# Mutating a nanobody against a Campylobacterales transcriptional regulator

The target is a predicted transcriptional regulator from Campylobacterales.

Target sequence: MYKIENEAFVCPMEVTLHILNDKWKMFIVYALLDGPRRFKDICEKFPKITQKTISQKLKELEAAHMVNRVVYPQVPPKVEYSLSETGKRIEPMVKAMFDFGVFYAETYGCVE

Starting nanobody, numbered sequentially along the chain: QVQLVETGGGLVQPGGSLRLSCTASGFKFWMYEMRWVRQAPGKGLEWLSGIGWSPKDRTYADSVKGRFTISRDNAKNTLYLQMNSLQPDDTAVYFCAATEDFSFLLGPGGKGTEYWGQGTQVTVSS

Computed backbone of the complex, before any changes:
Amino acid sequence: MYKIENEAFVCPMEVTLHILNDKWKMFIVYALLDGPRRFKDICEKFPKITQKTISQKLKELEAAHMVNRVVYPQVPPKVEYSLSETGKRIEPMVKAMFDFGVFYAETYGCVE
Amino acid sequence: QVQLVETGGGLVQPGGSLRLSCTASGFKFWMYEMRWVRQAPGKGLEWLSGIGWSPKDRTYADSVKGRFTISRDNAKNTLYLQMNSLQPDDTAVYFCAATEDFSFLLGPGGKGTEYWGQGTQVTVSS
Repeated sequence: MYKIENEAFVCPMEVTLHILNDKWKMFIVYALLDGPRRFKDICEKFPKITQKTISQKLKELEAAHMVNRVVYPQVPPKVEYSLSETGKRIEPMVKAMFDFGVFYAETYGCVE
Repeated sequence: QVQLVETGGGLVQPGGSLRLSCTASGFKFWMYEMRWVRQAPGKGLEWLSGIGWSPKDRTYADSVKGRFTISRDNAKNTLYLQMNSLQPDDTAVYFCAATEDFSFLLGPGGKGTEYWGQGTQVTVSS
């Protein structure tokens, strides 16, 4: 049994699924794998969802100790996000998911 | 420090073959779309071929289709271009380029960070 804040988990995989409980959090983590990005640049990669929604996902990832947020005092303020040391540990999982997706698509899909 | 280094260029006779390599460092190669572009003397840049996240996701310009083959080895951070049936008008500087693959979010031709190599000379002459 694993306890994180007020949540109890039987399987360690449930902890990971709780932290990354929607695809947008996964895609934000993916976008940060290659280094820090400005909030503006992250938003440009997600035209289908609002900046308010992206901000909320980033806030949840920060609360889960997955990302760091830095504000530079400018006008307008520069806000930058990066994976924390904890967040960086997820890269092998993200890559494994990507590689399996490639394998599956190559085997059963049709690339046009 | 981001680096793309092309190798395998040189002088070859008409009808010959060359294999170009592009070795990447300083970024997460597996996350990037890769492509080959050339610049003939006195001409602009010509896109030749691209390869995405799937080895089957390969595209070619009509001018090289059937003669050139693009491939990648993510374990070695290396992009390849096999060039067959080379002719004098294939003489150019050949560049590899990398673009962040956010096509799943932005659609085809989506804009991300772009890196370029310094190029390698290919000369086709008797």

All structures and binding outcomes here are computed, not measured.

## Design 1: Y32M+L106I

Binder Y32 in CDR1 hydrogen-bonds to target D34, and L106 in CDR3 rests against target K45. Should I prioritize Y32M+L106I when choosing binders to make?

Result: No, predicted binding falls, and the starting design remains the current lead. The variant cannot be placed reliably. Methionine lacks tyrosine's hydroxyl, which may matter, but either mutation could be responsible.

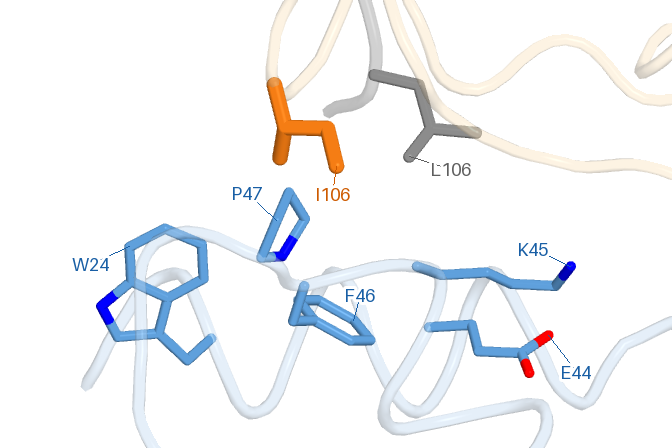
L106I laid onto the earlier pose near target K45 and F46, with the old side chain gray, the new orange and target residues blue. These views use one predicted model apiece and draw its polar contacts as dashes; the text follows the consensus of the predictions, so the two can differ.

## Design 2: P55D+D57R

In CDR2, binder P55 touches target E106, while D57 has no stable contact. After P55D+D57R, does the nanobody bind more or less avidly?

Result: Apparently neither; predicted binding is about the same, and the current lead stays. Neither new residue holds onto the target, and binder W53 loses target A105. The proline contact seems dispensable.

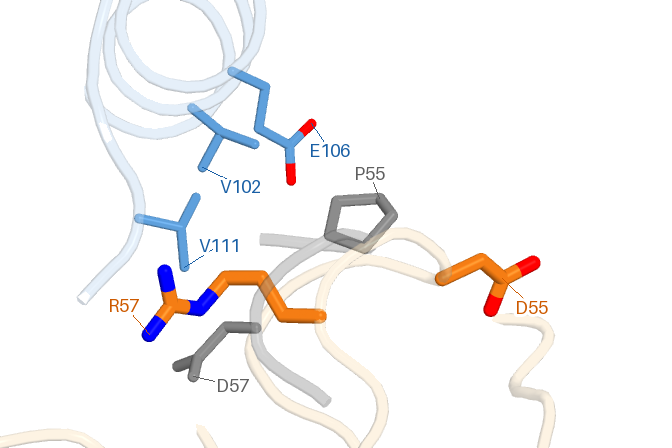
P55D+D57R near target V102, E106 and V111.

## Design 3: W30E+W53Y

Binder W30 in CDR1 lies against target Y30, L33, K95 and F98. W53 in CDR2 covers target F98, V102 and A105. Would dropping W30E+W53Y from the panel mean missing a better binder?

Result: No, drop it; predicted binding declines sharply. No dependable pose emerges, but placing a charged glutamate on a largely hydrophobic patch is a likely cost.

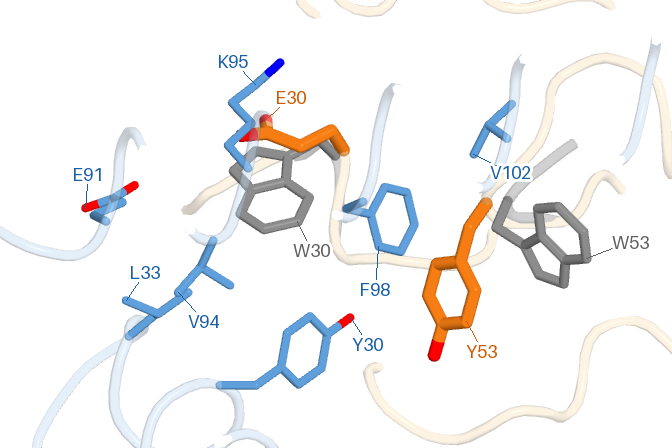
W30E+W53Y laid onto the earlier pose near target Y30, L33, F98 and V102.

## Design 4: W30Y+K56S

Binder W30 occupies that same patch, while K56 in CDR2 hydrogen-bonds to the backbone of target E106. For W30Y+K56S, in which direction does binding change, if any?

Result: Steeply downward in the prediction, leaving the pose uncertain. Tyrosine is aromatic but may cover too little of the patch, and serine may be too short to reach target E106.

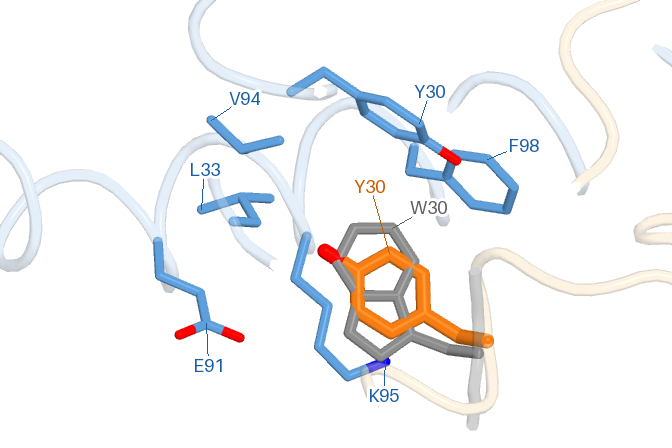
W30Y among target Y30, L33, K95 and F98.

## Design 5: K28N+P55K

Binder K28 in CDR1 forms a salt bridge with target E91 and a backbone hydrogen bond to target D34. Binder P55 touches target E106. Does K28N+P55K deserve priority?

Result: Not particularly; predicted binding is essentially unchanged, and neither mutation is kept. N28 loses the salt bridge but adds hydrogen bonds to target D34 and the L33 backbone. The binder's K55 backbone bonds to target E106. These gains may offset the loss.

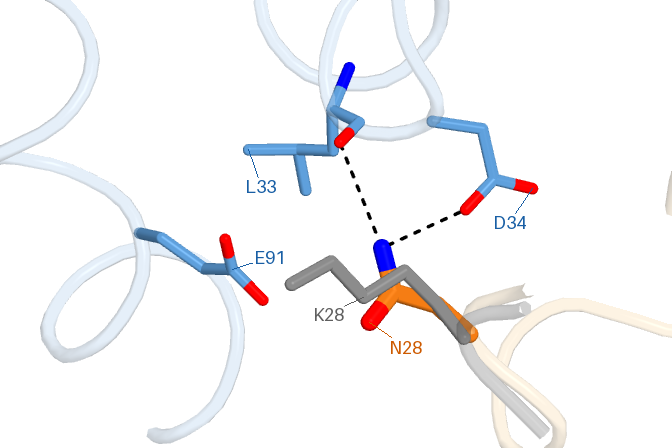
K28N beside target L33, D34 and E91.

## Design 6: K28R+M31F

Binder K28 pairs with target E91, and nearby M31 nestles against target Y30 and L33. Is binding more or less avid after K28R+M31F?

Result: Much less avid, the prediction suggests, with no trustworthy pose. Because arginine preserves the positive charge, suspicion falls more on the rigid phenylalanine ring, which may not fit where flexible methionine does.

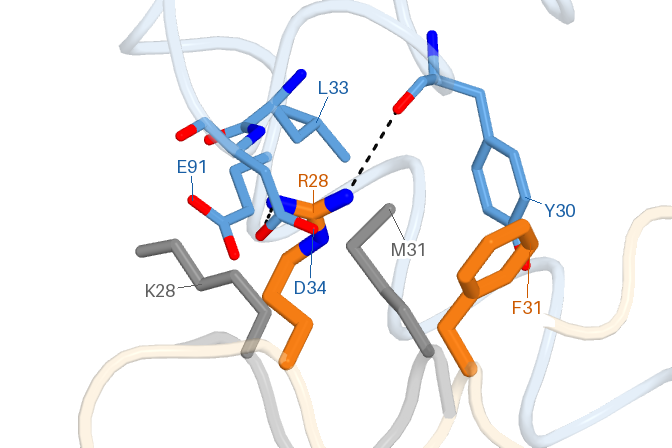
K28R+M31F near target Y30, L33, D34 and E91.

## Design 7: K28A+S54T

Binder K28 contacts target D34 and E91, while S54 in CDR2 hydrogen-bonds to target E106. If I omit K28A+S54T, do I miss a better binder?

Result: No, computed binding declines, and the placement is unresolved. Alanine offers this acidic spot no polar side chain, and threonine's extra methyl could disturb the bond to target E106. The two effects cannot be separated.

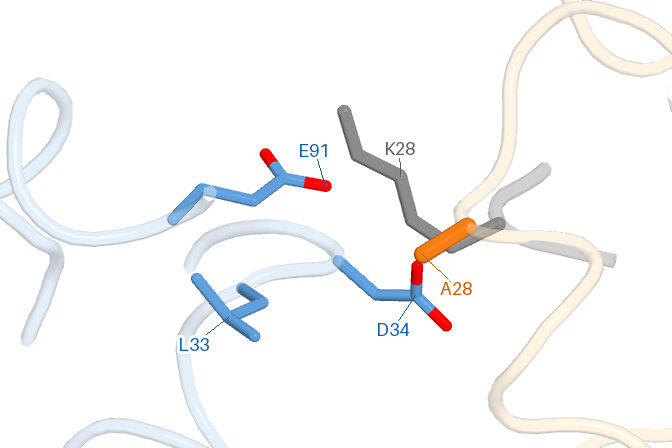
K28A beside target L33, D34 and E91.

## Design 8: M31E+Y32W

Binder M31 touches target Y30 and L33, and Y32 hydrogen-bonds to target D34. Which way, if any, does M31E+Y32W move binding?

Result: Downward; predicted binding deteriorates greatly. Without a reliable pose, one can only infer that glutamate is repelled by target D34 or that tryptophan cannot reproduce tyrosine's bond.

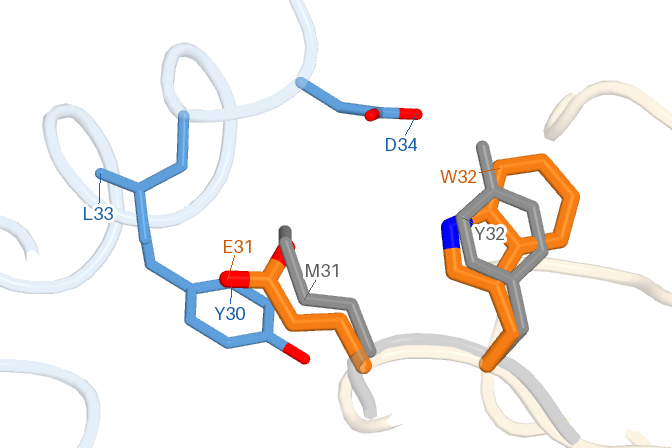
M31E+Y32W laid onto the earlier pose near target Y30, L33 and D34.

## Design 9: W30V+W53M

Binder W30 and W53 both touch target F98 and its hydrophobic surroundings. Should W30V+W53M be high on my list to make?

Result: No, predicted binding falls a long way, and no clear pose forms. Both replacements are hydrophobic, so that property alone seems insufficient. The patch probably needs a broad ring at one or both positions.

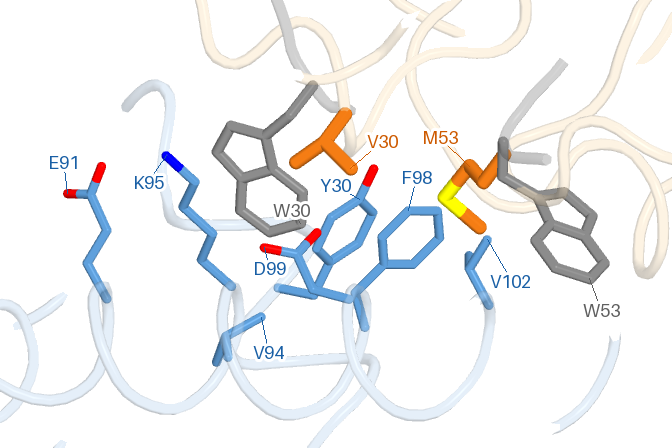
W30V+W53M near target Y30, K95, F98 and V102.

## Design 10: E100N+F102W

In CDR3, binder E100 forms a salt bridge with target R37 but sits near the like-charged target D34. Binder F102 contacts target Y30, A31 and K45. Does E100N+F102W make binding more or less avid?

Result: Neither, by the prediction, so the current lead stands. N100 hydrogen-bonds to target Y30, W102 additionally reaches target F46, and binder W30 bonds to target E91. Losing the salt bridge and binder W53's contacts with target V102 and A105 may cancel those gains.

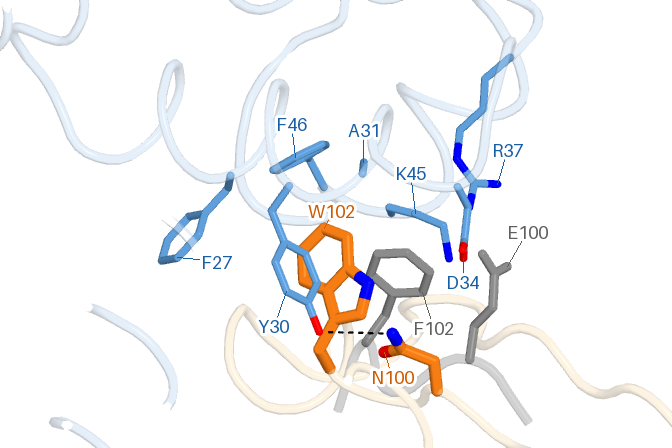
E100N+F102W near target Y30, R37, K45 and F46.

## Design 11: W53F+L105G

Binder W53 spans target F98, V102 and A105, while L105 in CDR3 leans on target F27 and F46. I'm tempted to drop W53F+L105G; would I miss a better binder?

Result: Yes, keep it; it is predicted to bind better and becomes the current lead. F53 retains only target F98, and G105 just grazes target W24 and K48. However, binder F104 gains contact with target K45 and F46, including a backbone hydrogen bond to K45, and binder E100 is no longer close to target D34. Glycine may let CDR3 settle more favorably, though neither mutation is tested alone.

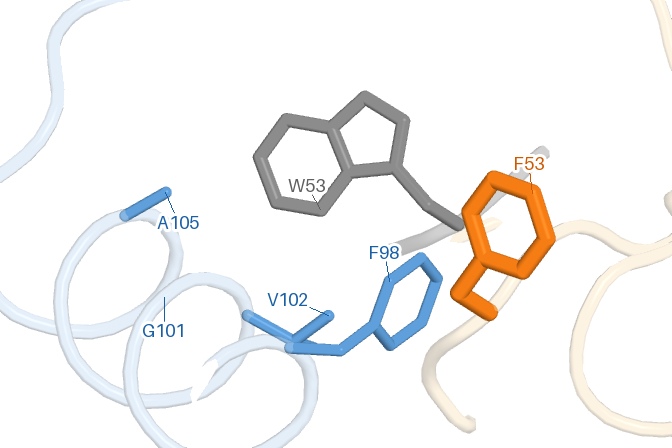
W53F beside target F98, V102 and A105.

## Design 12: K28T+M31R

In the current lead, K28 touches target L33, D34 and E91, and M31 touches target Y30 and L33. What is the direction of any binding change for K28T+M31R?

Result: Upward; predicted binding improves, and both mutations join the current lead. T28 gives up the salt bridge to target E91 and adds a hydrogen bond to target D34. R31 forms a salt bridge with that aspartate, bonds to the target Y30 backbone and lies along target Y30, L33 and F98. Binder W30 gains target V94.

Surrounding D34 with complementary groups probably outweighs R31's closeness to the positive target R37 and binder F104's lost contacts with target K45.

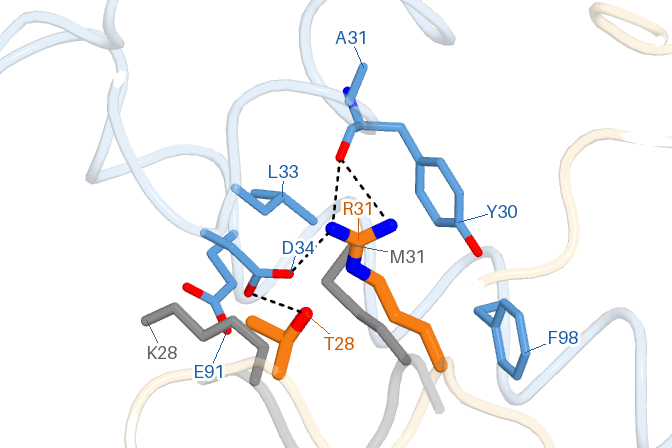
K28T+M31R near target Y30, L33, D34 and F98.

## Design 13: E100Y+G107F

Binder E100 now forms a salt bridge with target K45, while G107 in CDR3 skims target W24 and K48. Should I prioritize E100Y+G107F?

Result: No, modelled binding falls. Y100 rests on target Y30, and F107 finds no lasting partner. The new ring contact may not repay the lost salt bridge, or the loop may need glycine's flexibility.

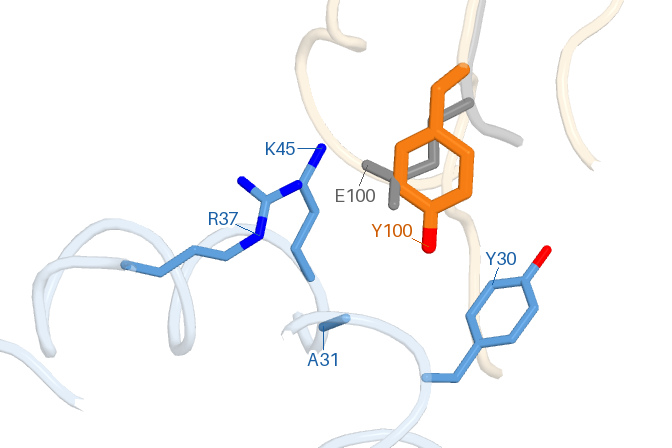
E100Y near target Y30, R37 and K45.

## Design 14: R31V+G107D

Binder R31 pairs with target D34 and lines target Y30, L33 and F98. Binder G107 makes only glancing contact. After R31V+G107D, is binding more or less avid?

Result: Far less avid, according to the prediction, with no settled pose. Short, branched valine lacks arginine's reach and charge, a plausible cause, although the aspartate may also hurt.

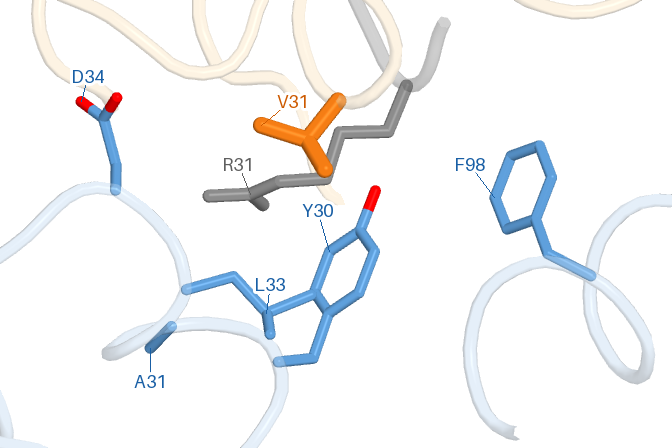
R31V near target Y30, L33, D34 and F98.

## Design 15: T28R+P108S

Binder T28 hydrogen-bonds to target D34, and P108 in CDR3 brushes target P47 and K48. Would leaving out T28R+P108S cost me a better binder?

Result: No, it is predicted to bind about the same. R28 trades the side-chain bond to target D34 for a salt bridge with target E91 and a bond to the target L33 backbone. S108 makes no consistent contact, and binder W30 and R31 lose target V94 and L33, respectively. Position 28 seems to accept alternative polar arrangements.

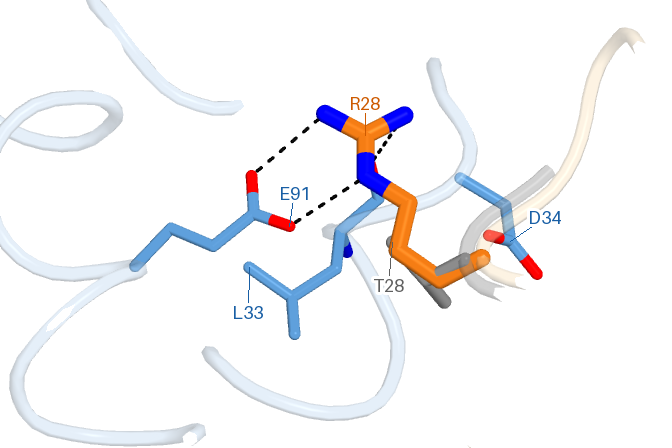
T28R beside target L33, D34 and E91.

## Design 16: P108T+G109A

Binder P108 and G109 in CDR3 both lightly touch target P47. In which direction, if any, does P108T+G109A shift binding?

Result: Neither direction, as computed, and the current lead stays. T108 sits more firmly against target P47, while A109 has no persistent contact. This stretch appears peripheral to the interface.

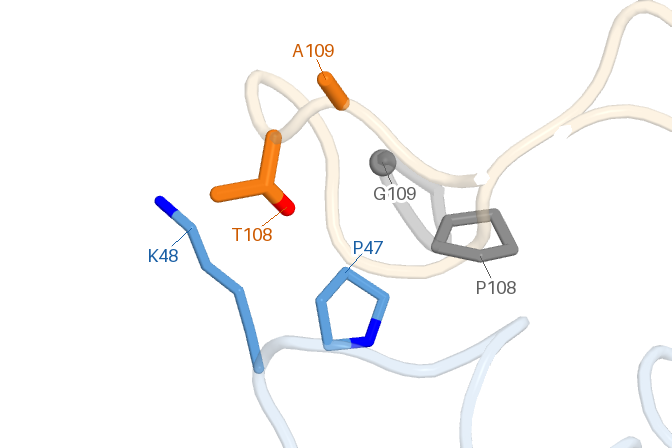
P108T+G109A near target P47 and K48, with the old binder laid onto the new pose.

## Design 17: F104Y+P108T

Binder F104 in CDR3 rests on target F27, and P108 grazes target P47 and K48. Is F104Y+P108T worth prioritizing?

Result: There is no particular reason to; expected binding stays about level. Y104 contacts target Y30, K45 and F46 instead of F27, while T108 remains marginal. One set of aromatic contacts seems to substitute for another.

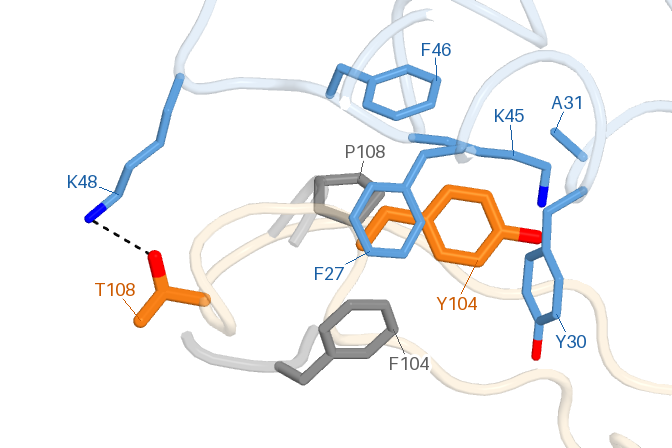
F104Y+P108T near target F27, Y30, F46 and K48, with the old binder laid onto the new pose.

## Design 18: R31V+G105D

Binder R31 engages target D34 and the neighboring hydrophobic residues, while G105 has no regular contact in the current lead. Does R31V+G105D bind more or less avidly?

Result: Much less avidly in the model, which cannot place it with confidence. Sharing R31V with design 14 points toward the lost arginine, but both designs also replace a CDR3 glycine with aspartate.

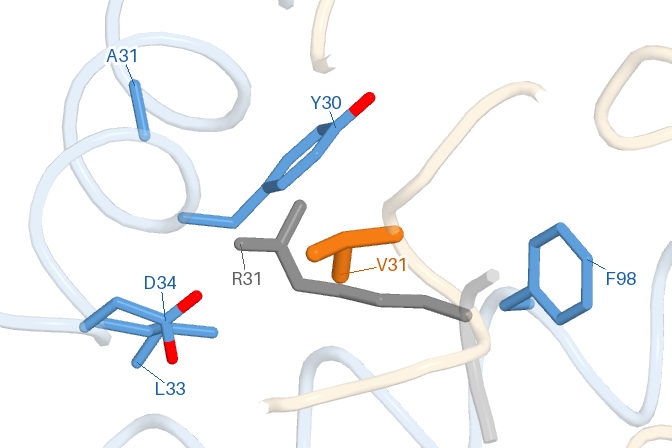
R31V beside target Y30, A31, D34 and F98.

## Design 19: L106G+T113D

In CDR3, binder L106 now only brushes target K23 and K48, while T113 hydrogen-bonds to target K45. Would dropping L106G+T113D mean missing a better binder?

Result: Yes, keep it; predicted binding improves, and it becomes the current lead. D113 forms salt bridges with target R37 and K45, while G106 scarcely meets target K48. Charge pairing is the likeliest explanation, though added loop flexibility may contribute.

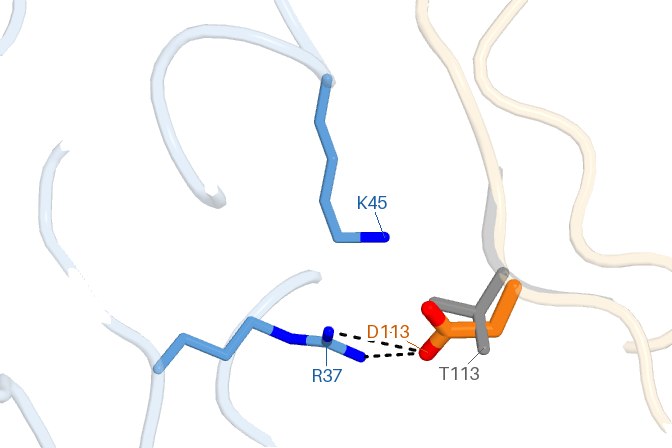
T113D with target R37 and K45.

## The best design and what the target wants

The best design carries K28T+M31R+W53F+L105G+L106G+T113D, from designs 11, 12 and 19. It is predicted to bind far better than the start, with moderate confidence in the modelled interface.

Final sequence: QVQLVETGGGLVQPGGSLRLSCTASGFTFWRYEMRWVRQAPGKGLEWLSGIGFSPKDRTYADSVKGRFTISRDNAKNTLYLQMNSLQPDDTAVYFCAATEDFSFGGGPGGKGDEYWGQGTQVTVSS

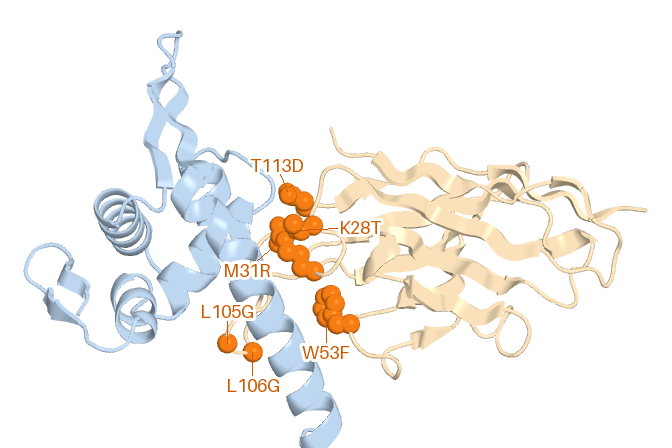
The final complex, with the target pale blue, the binder pale orange and side chains that differ from the start as orange spheres.

The predictions favor aromatic side chains against the target's helices. Binder W30 covers target Y30, L33, V94, K95 and F98, and F53 meets target F98 and V102. Binder F102 lies against target Y30, A31, K45 and F46, and F104 against target F27.

Around these rings, they favor complementary polar groups: a hydrogen-bonding residue at binder position 28, a long, positive R31 and the Y32 hydroxyl all face target D34. Acidic binder E100 and D113 pair with target K45, and D113 also with target R37. Glycine suits binder positions 105 and 106, while 55, 57, 108 and 109 appear tolerant.

Because mutations come in pairs, individual blame remains an inference. Still, the predictions argue against shrinking binder W30, placing valine, glutamate or phenylalanine at 31, replacing Y32, or putting aspartate at 105 or 107.